# A nanobody against an archaeal nucleotidyltransferase domain-containing protein

The target is a nucleotidyltransferase domain-containing protein from Archaea.

Target sequence: MGEEERIDAILIWGSYAKREESARSDVDICIVAPGVDPYLLYKRTLKVGGLDGRLDIKIFELLPLYLKMEVIRDHEIIYARDRLRLYEYFYFFRKLWADQKRRQRL

Starting nanobody: DVQLVESGGGLVQPGGSLRLSCAASGDISSILFAGWYRQAPGKQRELVATILSDTMPFYADSVKGRFTISRDNAKNTVYLQMNSLRPEDTAVYYCNALVTLRSGGPGRYWGQGTLVTVSS

The two are predicted to dock like this:
Amino acid sequence: MGEEERIDAILIWGSYAKREESARSDVDICIVAPGVDPYLLYKRTLKVGGLDGRLDIKIFELLPLYLKMEVIRDHEIIYARDRLRLYEYFYFFRKLWADQKRRQRL
Amino acid sequence: DVQLVESGGGLVQPGGSLRLSCAASGDISSILFAGWYRQAPGKQRELVATILSDTMPFYADSVKGRFTISRDNAKNTVYLQMNSLRPEDTAVYYCNALVTLRSGGPGRYWGQGTLVTVSS
């Protein structure tokens, strides 16, 4: 991990954050780090495992937009450097999503 | 169920050190990740440090370089080594952990807290 102080947020998302699954679901974690090379960060996470392999780690910047929107829509913040800036960053993708939907309607 | 118990708090002079421990017991198979939070009088609870895995710790800017989070998975215990303590570090420190239960599924738990007072 090159510059760990540049991590902007760590989020829980997916079924655990939605409270849809309680027993056998993996716990989905999303790391938000726009100031870090996402492929280097991803390689670091491949070496990370829970003791029983139930922790699934994703890099927000590598997600396709529809999955970014899933994270934005339903998450729990474990860590955020600056919650206001995080929500401003999320809002950018909400606008991008809305624009994409308008174009597709054409 | 699962119980998290913090220990190691106390009164210490500025510049001193303390080591906090958070031991998980009960229906626990493993700790998935854990963190330390603190709440000073009149302030909201804030993240101090979290450890996603043995190799991925994260720190609040206010403690970076002074505090070290670590974990002992065999003991289901998380530690916070606090060095170069300052009066503004005075707070009740809480452990929070996401664990895998032996009965299945994840669970997230809080400890009751341990008081750290930094004062001359």

All structures and substitution effects here are computed predictions, not measurements.

## CDR1 and CDR2

Q: What do p.Ser30Gly and p.Phe33Asn do in the nanobody's CDR1, numbering sequentially along the chain?

A: They are predicted to impair binding severely. In the parent, Ser30 rests on target Leu51, and Phe33 covers the target's strand residues Ile12, Ile29 and Ile78. The variant cannot be placed reliably. A small polar amide probably suits this hydrophobic patch poorly, though glycine may also loosen the loop.

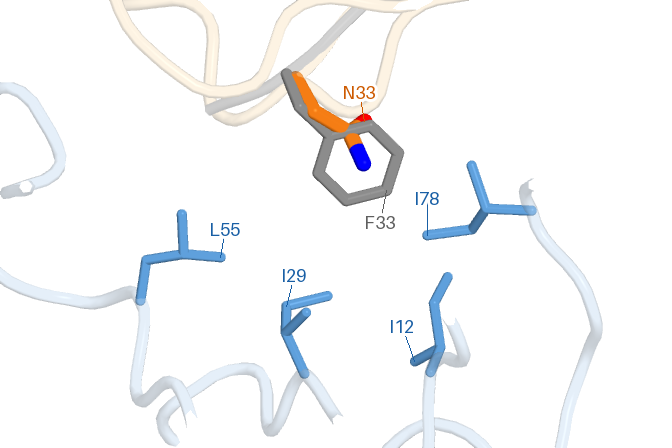
Binder p.Phe33Asn overlaid on the parent's pose, with the old side chain gray, the new one orange, and target Ile12, Ile29, Leu55 and Ile78 blue. These views use one predicted model apiece and draw its polar contacts as dashes; the text goes by what most predictions agree on, which may be fewer bonds.

Q: What about p.Phe33Tyr, with p.Thr55Asp in CDR2?

A: This is a poorer predicted binder, with an uncertain pose. Tyrosine keeps the ring but may bury a hydroxyl among the target's isoleucines. Aspartate adds charge where the parent's backbone hydrogen-bonds to target Arg44. Either change could be responsible.

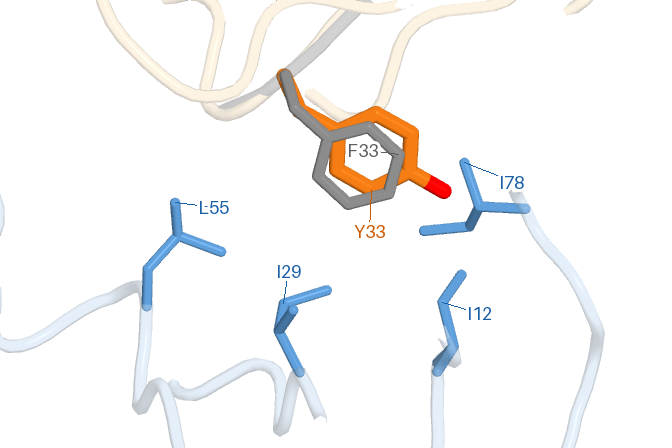
Binder p.Phe33Tyr beside target Ile12, Ile29, Leu55 and Ile78.

Q: How do p.Thr55Ile and p.Tyr59Ser fare in CDR2?

A: Predicted binding is about the same, so the parent stays. Binder position 55 trades its backbone hydrogen bond to target Arg44 for packing against target Lys47 and Val48, perhaps an even exchange. Position 59 makes no lasting contact with either side chain.

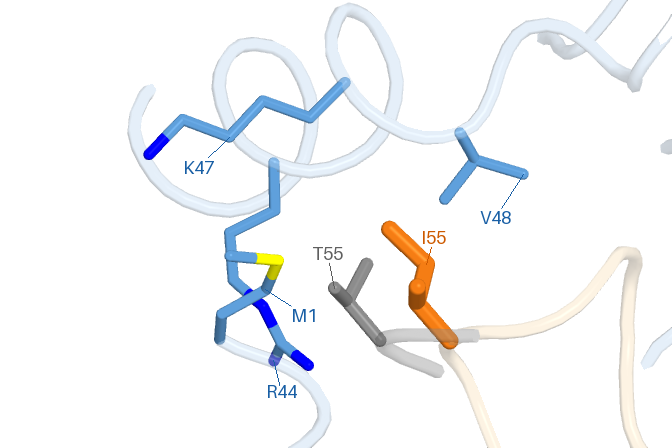
Binder p.Thr55Ile near target Arg44, Lys47 and Val48.

## CDR2 and the CDR3 loop

Q: What follows from p.Ser53Val in CDR2 and p.Thr100Ser in CDR3?

A: The design is less likely to bind, by the model. The parent's Ser53 sits against target Val48, while its Thr100 only grazes target Asp52 and Arg54. Branched valine might crowd a site that fits serine, but there is no dependable pose to check.

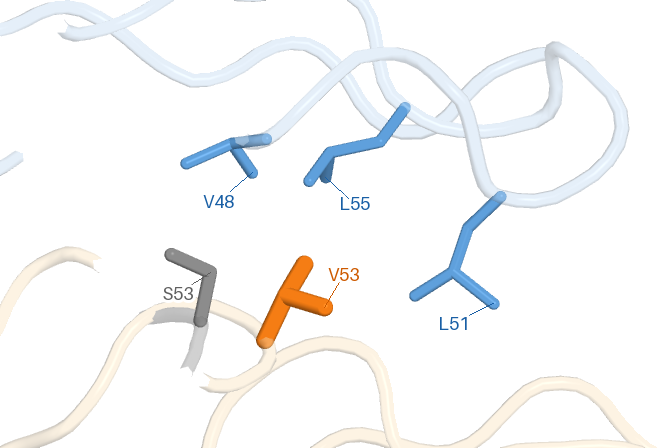
Binder p.Ser53Val with target Val48, Leu51 and Leu55.

Q: Suppose p.Thr55Asp comes with p.Arg108Val in CDR3?

A: The result is a far poorer predicted binder, with no settled placement. The parent's Arg108 forms a salt bridge with target Glu76, which short, uncharged valine cannot make. That loss is a plausible cause, although the aspartate's share is unknown.

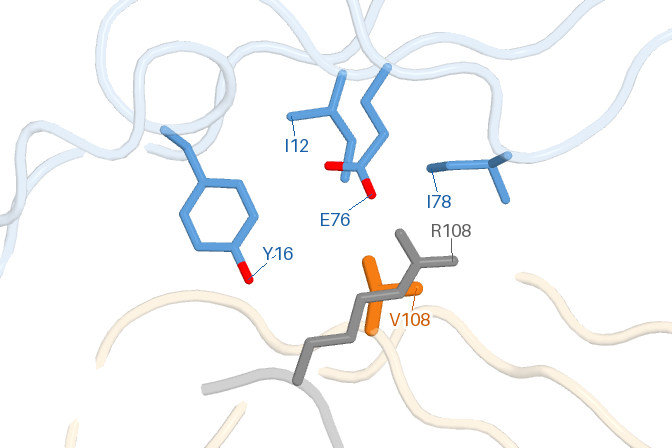
Binder p.Arg108Val near target Ile12, Tyr16, Glu76 and Ile78.

Q: What happens when CDR3 takes two rings, p.Gly104Tyr and p.Gly105Tyr?

A: Predicted binding hardly moves, and neither is kept. Binder Tyr104 packs against target Ala23, and its backbone hydrogen-bonds to target Arg54. Binder Tyr105 lies on target Ser22 and Ala23 but lacks glycine's backbone hydrogen bond to the latter. Gains and losses may cancel.

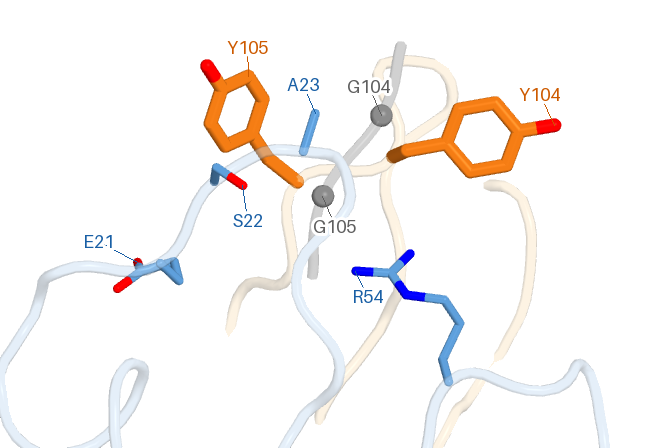
Binder p.Gly104Tyr and p.Gly105Tyr with target Glu21, Ser22, Ala23 and Arg54.

Q: And two valines in CDR2, p.Ser53Val and p.Met56Val?

A: By the model, binding becomes much less likely. The parent's Met56 reaches target Thr45, in a helix, and nearby Val48. Valine is shorter and stiffer, so it may fall short here while crowding position 53. The variant's pose is too doubtful to confirm either idea.

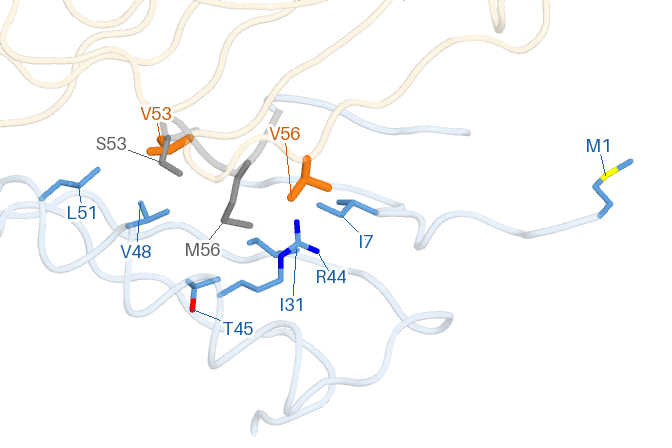
Binder p.Ser53Val and p.Met56Val near target Arg44, Thr45, Val48 and Leu51.

Q: What does p.Gly105His do alone in CDR3?

A: It is predicted to improve binding, and this design becomes the parent. Histidine replaces glycine's backbone hydrogen bond to target Ala23 with packing against the target's loop residues Ser22 and Ala23. Elsewhere, binder Phe33 gains target Leu55, and the backbone of binder Gly104 hydrogen-bonds to target Arg54. The tyrosine pair makes similar local contacts without benefit, so a single, smaller ring may fit more comfortably.

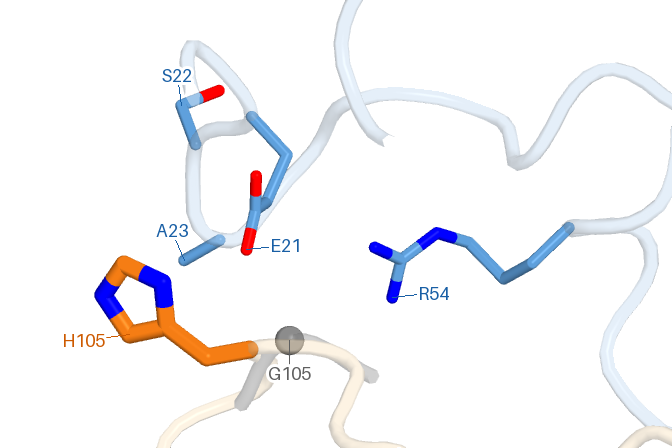
Binder p.Gly105His beside target Glu21, Ser22, Ala23 and Arg54.

Q: How does this parent respond to p.Leu52Val and p.Met56Glu in CDR2?

A: The pair is predicted to impair binding greatly, and no trustworthy pose emerges. Glutamate puts a charge where methionine meets target Thr45 and Val48, and shedding its water is probably costly. Shortening binder Leu52 may also remove light contacts with target Ile10, Leu55 and Ile57.

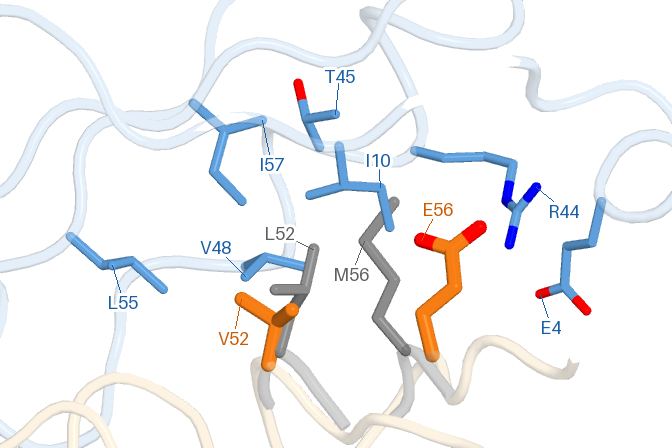
Binder p.Leu52Val and p.Met56Glu overlaid on the parent's pose, near target Ile10, Thr45, Val48, Leu55 and Ile57.

## CDR2 and the first half of CDR3

Q: What comes of p.Asp54Asn in CDR2 with p.Thr100Ser?

A: Predicted binding is essentially unchanged, and the parent stands. Binder position 54 loses a faint contact with target Leu51. This parent's Thr100 hydrogen-bonds to target Asp52, whereas serine bonds to target Arg54, so one polar link replaces another. Binder Phe33 also loses target Leu55.

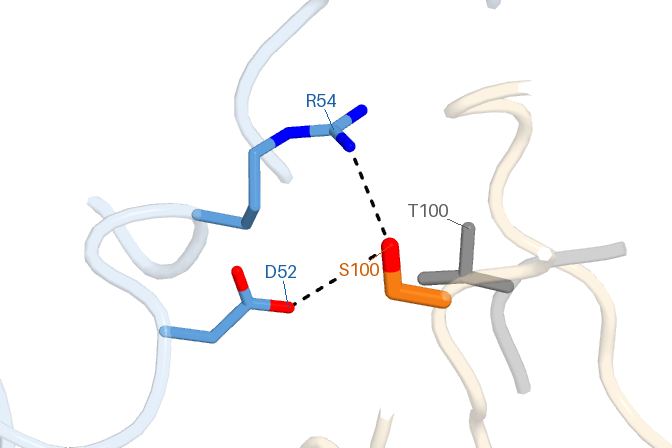
Binder p.Thr100Ser with target Asp52 and Arg54.

Q: What about p.Pro57Tyr in CDR2 and p.Ser103Asn in CDR3?

A: The design is about as likely to bind, by the model, and is set aside. Binder Tyr57 packs against target Gly2, whereas proline only brushes target Glu4, and binder Met56 gains target Arg44. Position 103 skims target Ala23 either way. Contacts near a chain end, often mobile, may be worth little.

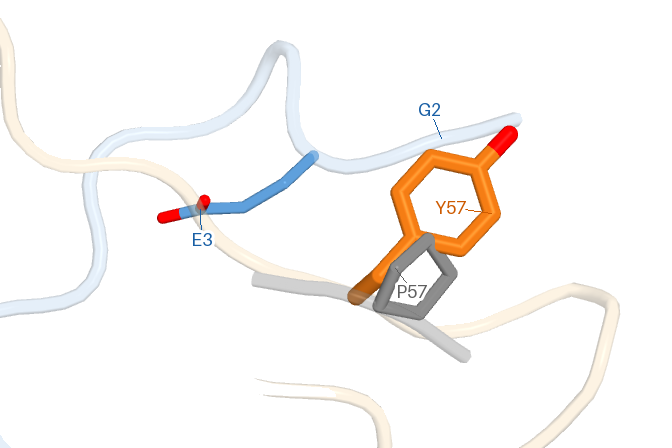
Binder p.Pro57Tyr beside target Gly2 and Glu3.

Q: Suppose p.Thr100Ser is paired with p.Thr50Val in CDR2?

A: This is a better predicted binder, and both substitutions carry forward. Binder Ser100 again moves the hydrogen bond from target Asp52 to Arg54. Binder Val50, like threonine, only lightly meets target Ile10 and Ile78. Swapping a hydroxyl for a methyl may suit those hydrophobic neighbours, but the contacts do not explain the gain.

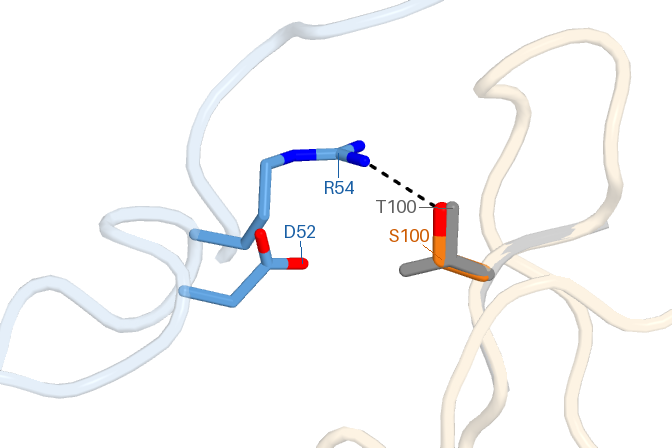
Binder p.Thr100Ser near target Asp52 and Arg54.

Q: How do p.Pro57Thr in CDR2 and p.Leu98Met in CDR3 fare?

A: They make binding more likely, by the model, giving a new parent. Binder Met98 keeps leucine's partners, target Tyr16 and Val27, while binder Thr57 now grazes target Arg44. Binder Leu52 gains target Ile57, and binder Met56 and Phe58 both gain target Ile31. Removing proline may let CDR2 settle closer, or flexible methionine may ease the overall fit.

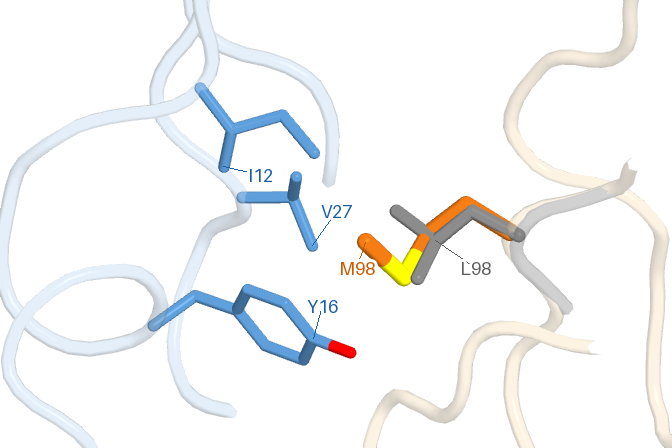
Binder p.Leu98Met with target Ile12, Tyr16 and Val27.

## Across the three CDRs

Q: What follows from p.Phe33Met in CDR1 and p.His105Glu in CDR3?

A: They are predicted to impair binding. Binder Met33 holds target Ile29, Leu55 and Ile78 but loses Ile12. Binder Glu105 keeps target Ala23 but loses Ser22. Both positions give up a ring and some packing, so both may contribute.

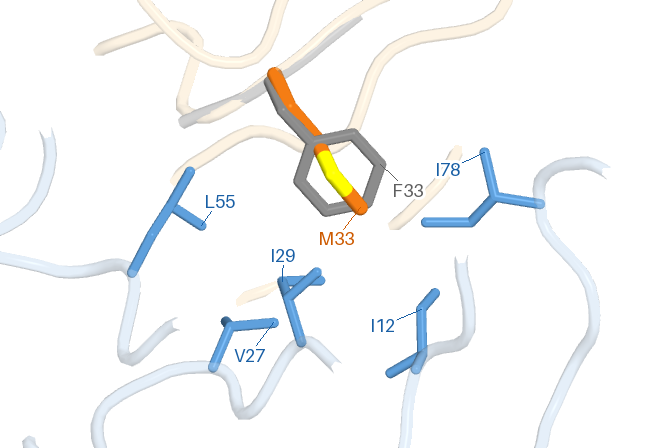
Binder p.Phe33Met among target Ile12, Val27, Ile29, Leu55 and Ile78.

Q: And p.Tyr59Ile in CDR2 with p.Ser100Gly in CDR3?

A: The design is a poorer predicted binder. Position 59 still has no stable partner, while glycine loses serine's hydrogen bond to target Arg54. The backbone of binder Leu101 bonds there instead, but binder Met56, Phe58 and Pro106 lose target Val48, Ile31 and Tyr16, respectively. These scattered losses suggest a shift in how the nanobody sits.

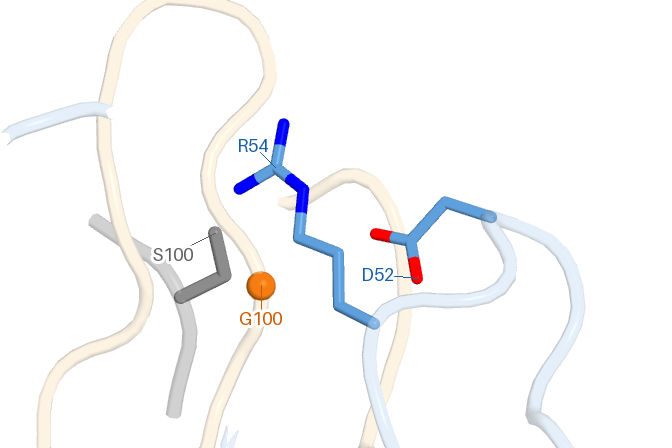
Binder p.Ser100Gly beside target Asp52 and Arg54.

Q: What do p.Leu32Ser in CDR1 and p.Ser53Asn in CDR2 do?

A: By the model, they make binding less likely. Binder Asn53 adds a hydrogen bond to the backbone of target Val48 and packing against target Leu51, while binder Phe33 trades target Leu55 for Val27. Binder Ser32 keeps target Val27 but loses Arg54, whose hydrogen bonds to binder Ser100 and Gly104 also vanish. Leucine may help hold that arginine in place.

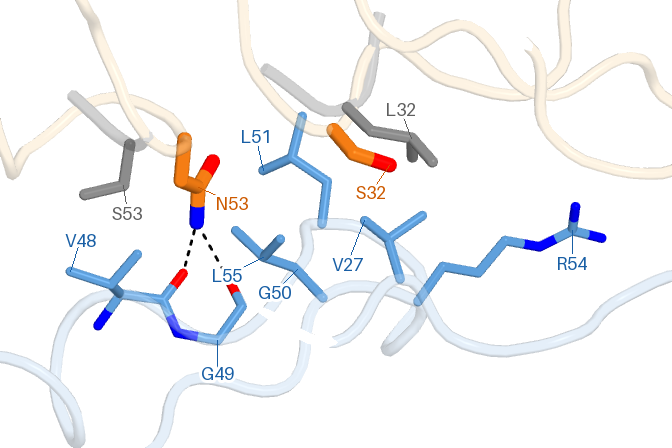
Binder p.Leu32Ser and p.Ser53Asn with target Val27, Val48, Leu51 and Arg54.

Q: What happens with p.Ser53Gly and p.Thr55Asp in CDR2?

A: They are predicted to improve binding, and both are kept. Binder Gly53 exchanges serine's packing against target Val48 for glancing contacts with target Val48, Gly49, Leu51 and Leu55. Position 55 goes from brushing target Arg44 and Lys47 to brushing Lys47, Val48 and Gly49, without a salt bridge. Binder Phe33 loses target Leu55.

These changes do not explain the gain. Glycine may let the loop approach more closely, since binder Asp54 in this design hydrogen-bonds to the backbones of target Gly49 and Gly50. Binder Asp55 also appears in two poorer predicted binders, a reminder that a pair's outcome belongs to the pair.

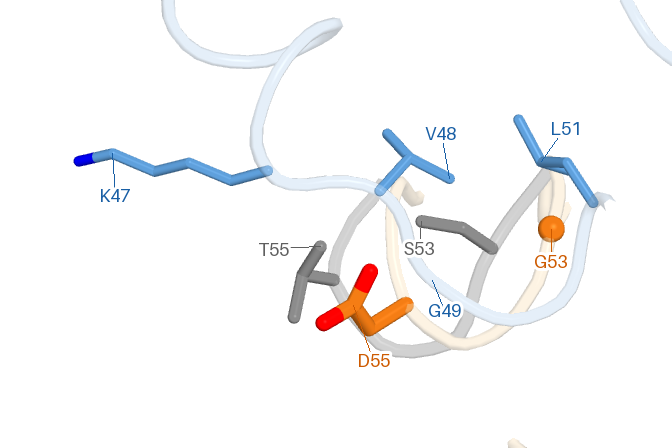
Binder p.Ser53Gly and p.Thr55Asp near target Lys47, Val48, Gly49 and Leu51.

## The whole interface

This last design is the best overall, a far better predicted binder than the start. It carries p.Thr50Val, p.Ser53Gly, p.Thr55Asp, p.Pro57Thr, p.Leu98Met, p.Thr100Ser and p.Gly105His.

Final nanobody: DVQLVESGGGLVQPGGSLRLSCAASGDISSILFAGWYRQAPGKQRELVAVILGDDMTFYADSVKGRFTISRDNAKNTVYLQMNSLRPEDTAVYYCNAMVSLRSGHPGRYWGQGTLVTVSS

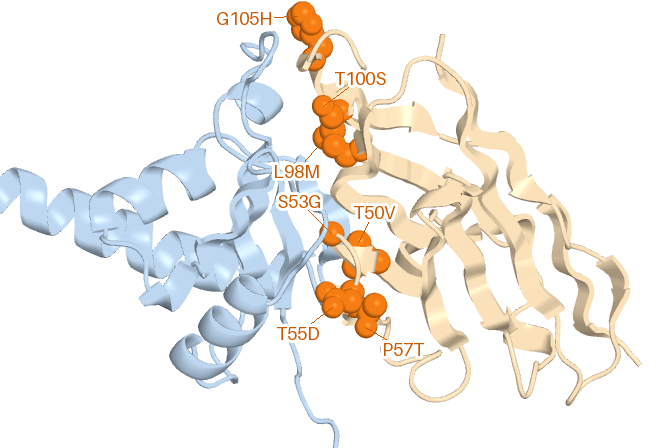
The final complex, with the target pale blue, the binder pale orange, and side chains that differ from the start as orange spheres.

The predictions favor hydrophobic coverage of the target's strands and helix. Binder Phe33 covers target Ile12, Ile29 and Ile78; binder Met56 reaches target Arg44, Thr45 and Val48; and binder Met98 meets target Tyr16 and Val27. Binder Phe58, Pro106 and the framework residues Tyr37, Leu47 and Asp61 also make contacts, though their importance is untested.

Around this core, the favored binder pairs Arg108 with target Glu76, lays His105 against target Ser22 and Ala23, and surrounds target Arg54 with Leu32, a hydroxyl at position 100 and the Gly104 backbone. Position 53 stays very small.

The predictions argue against replacing binder Phe33, shortening or charging Met56, enlarging position 53, or removing the partners of target Arg54 and Glu76. Each warning comes from paired substitutions, so it remains an inference about the individual position.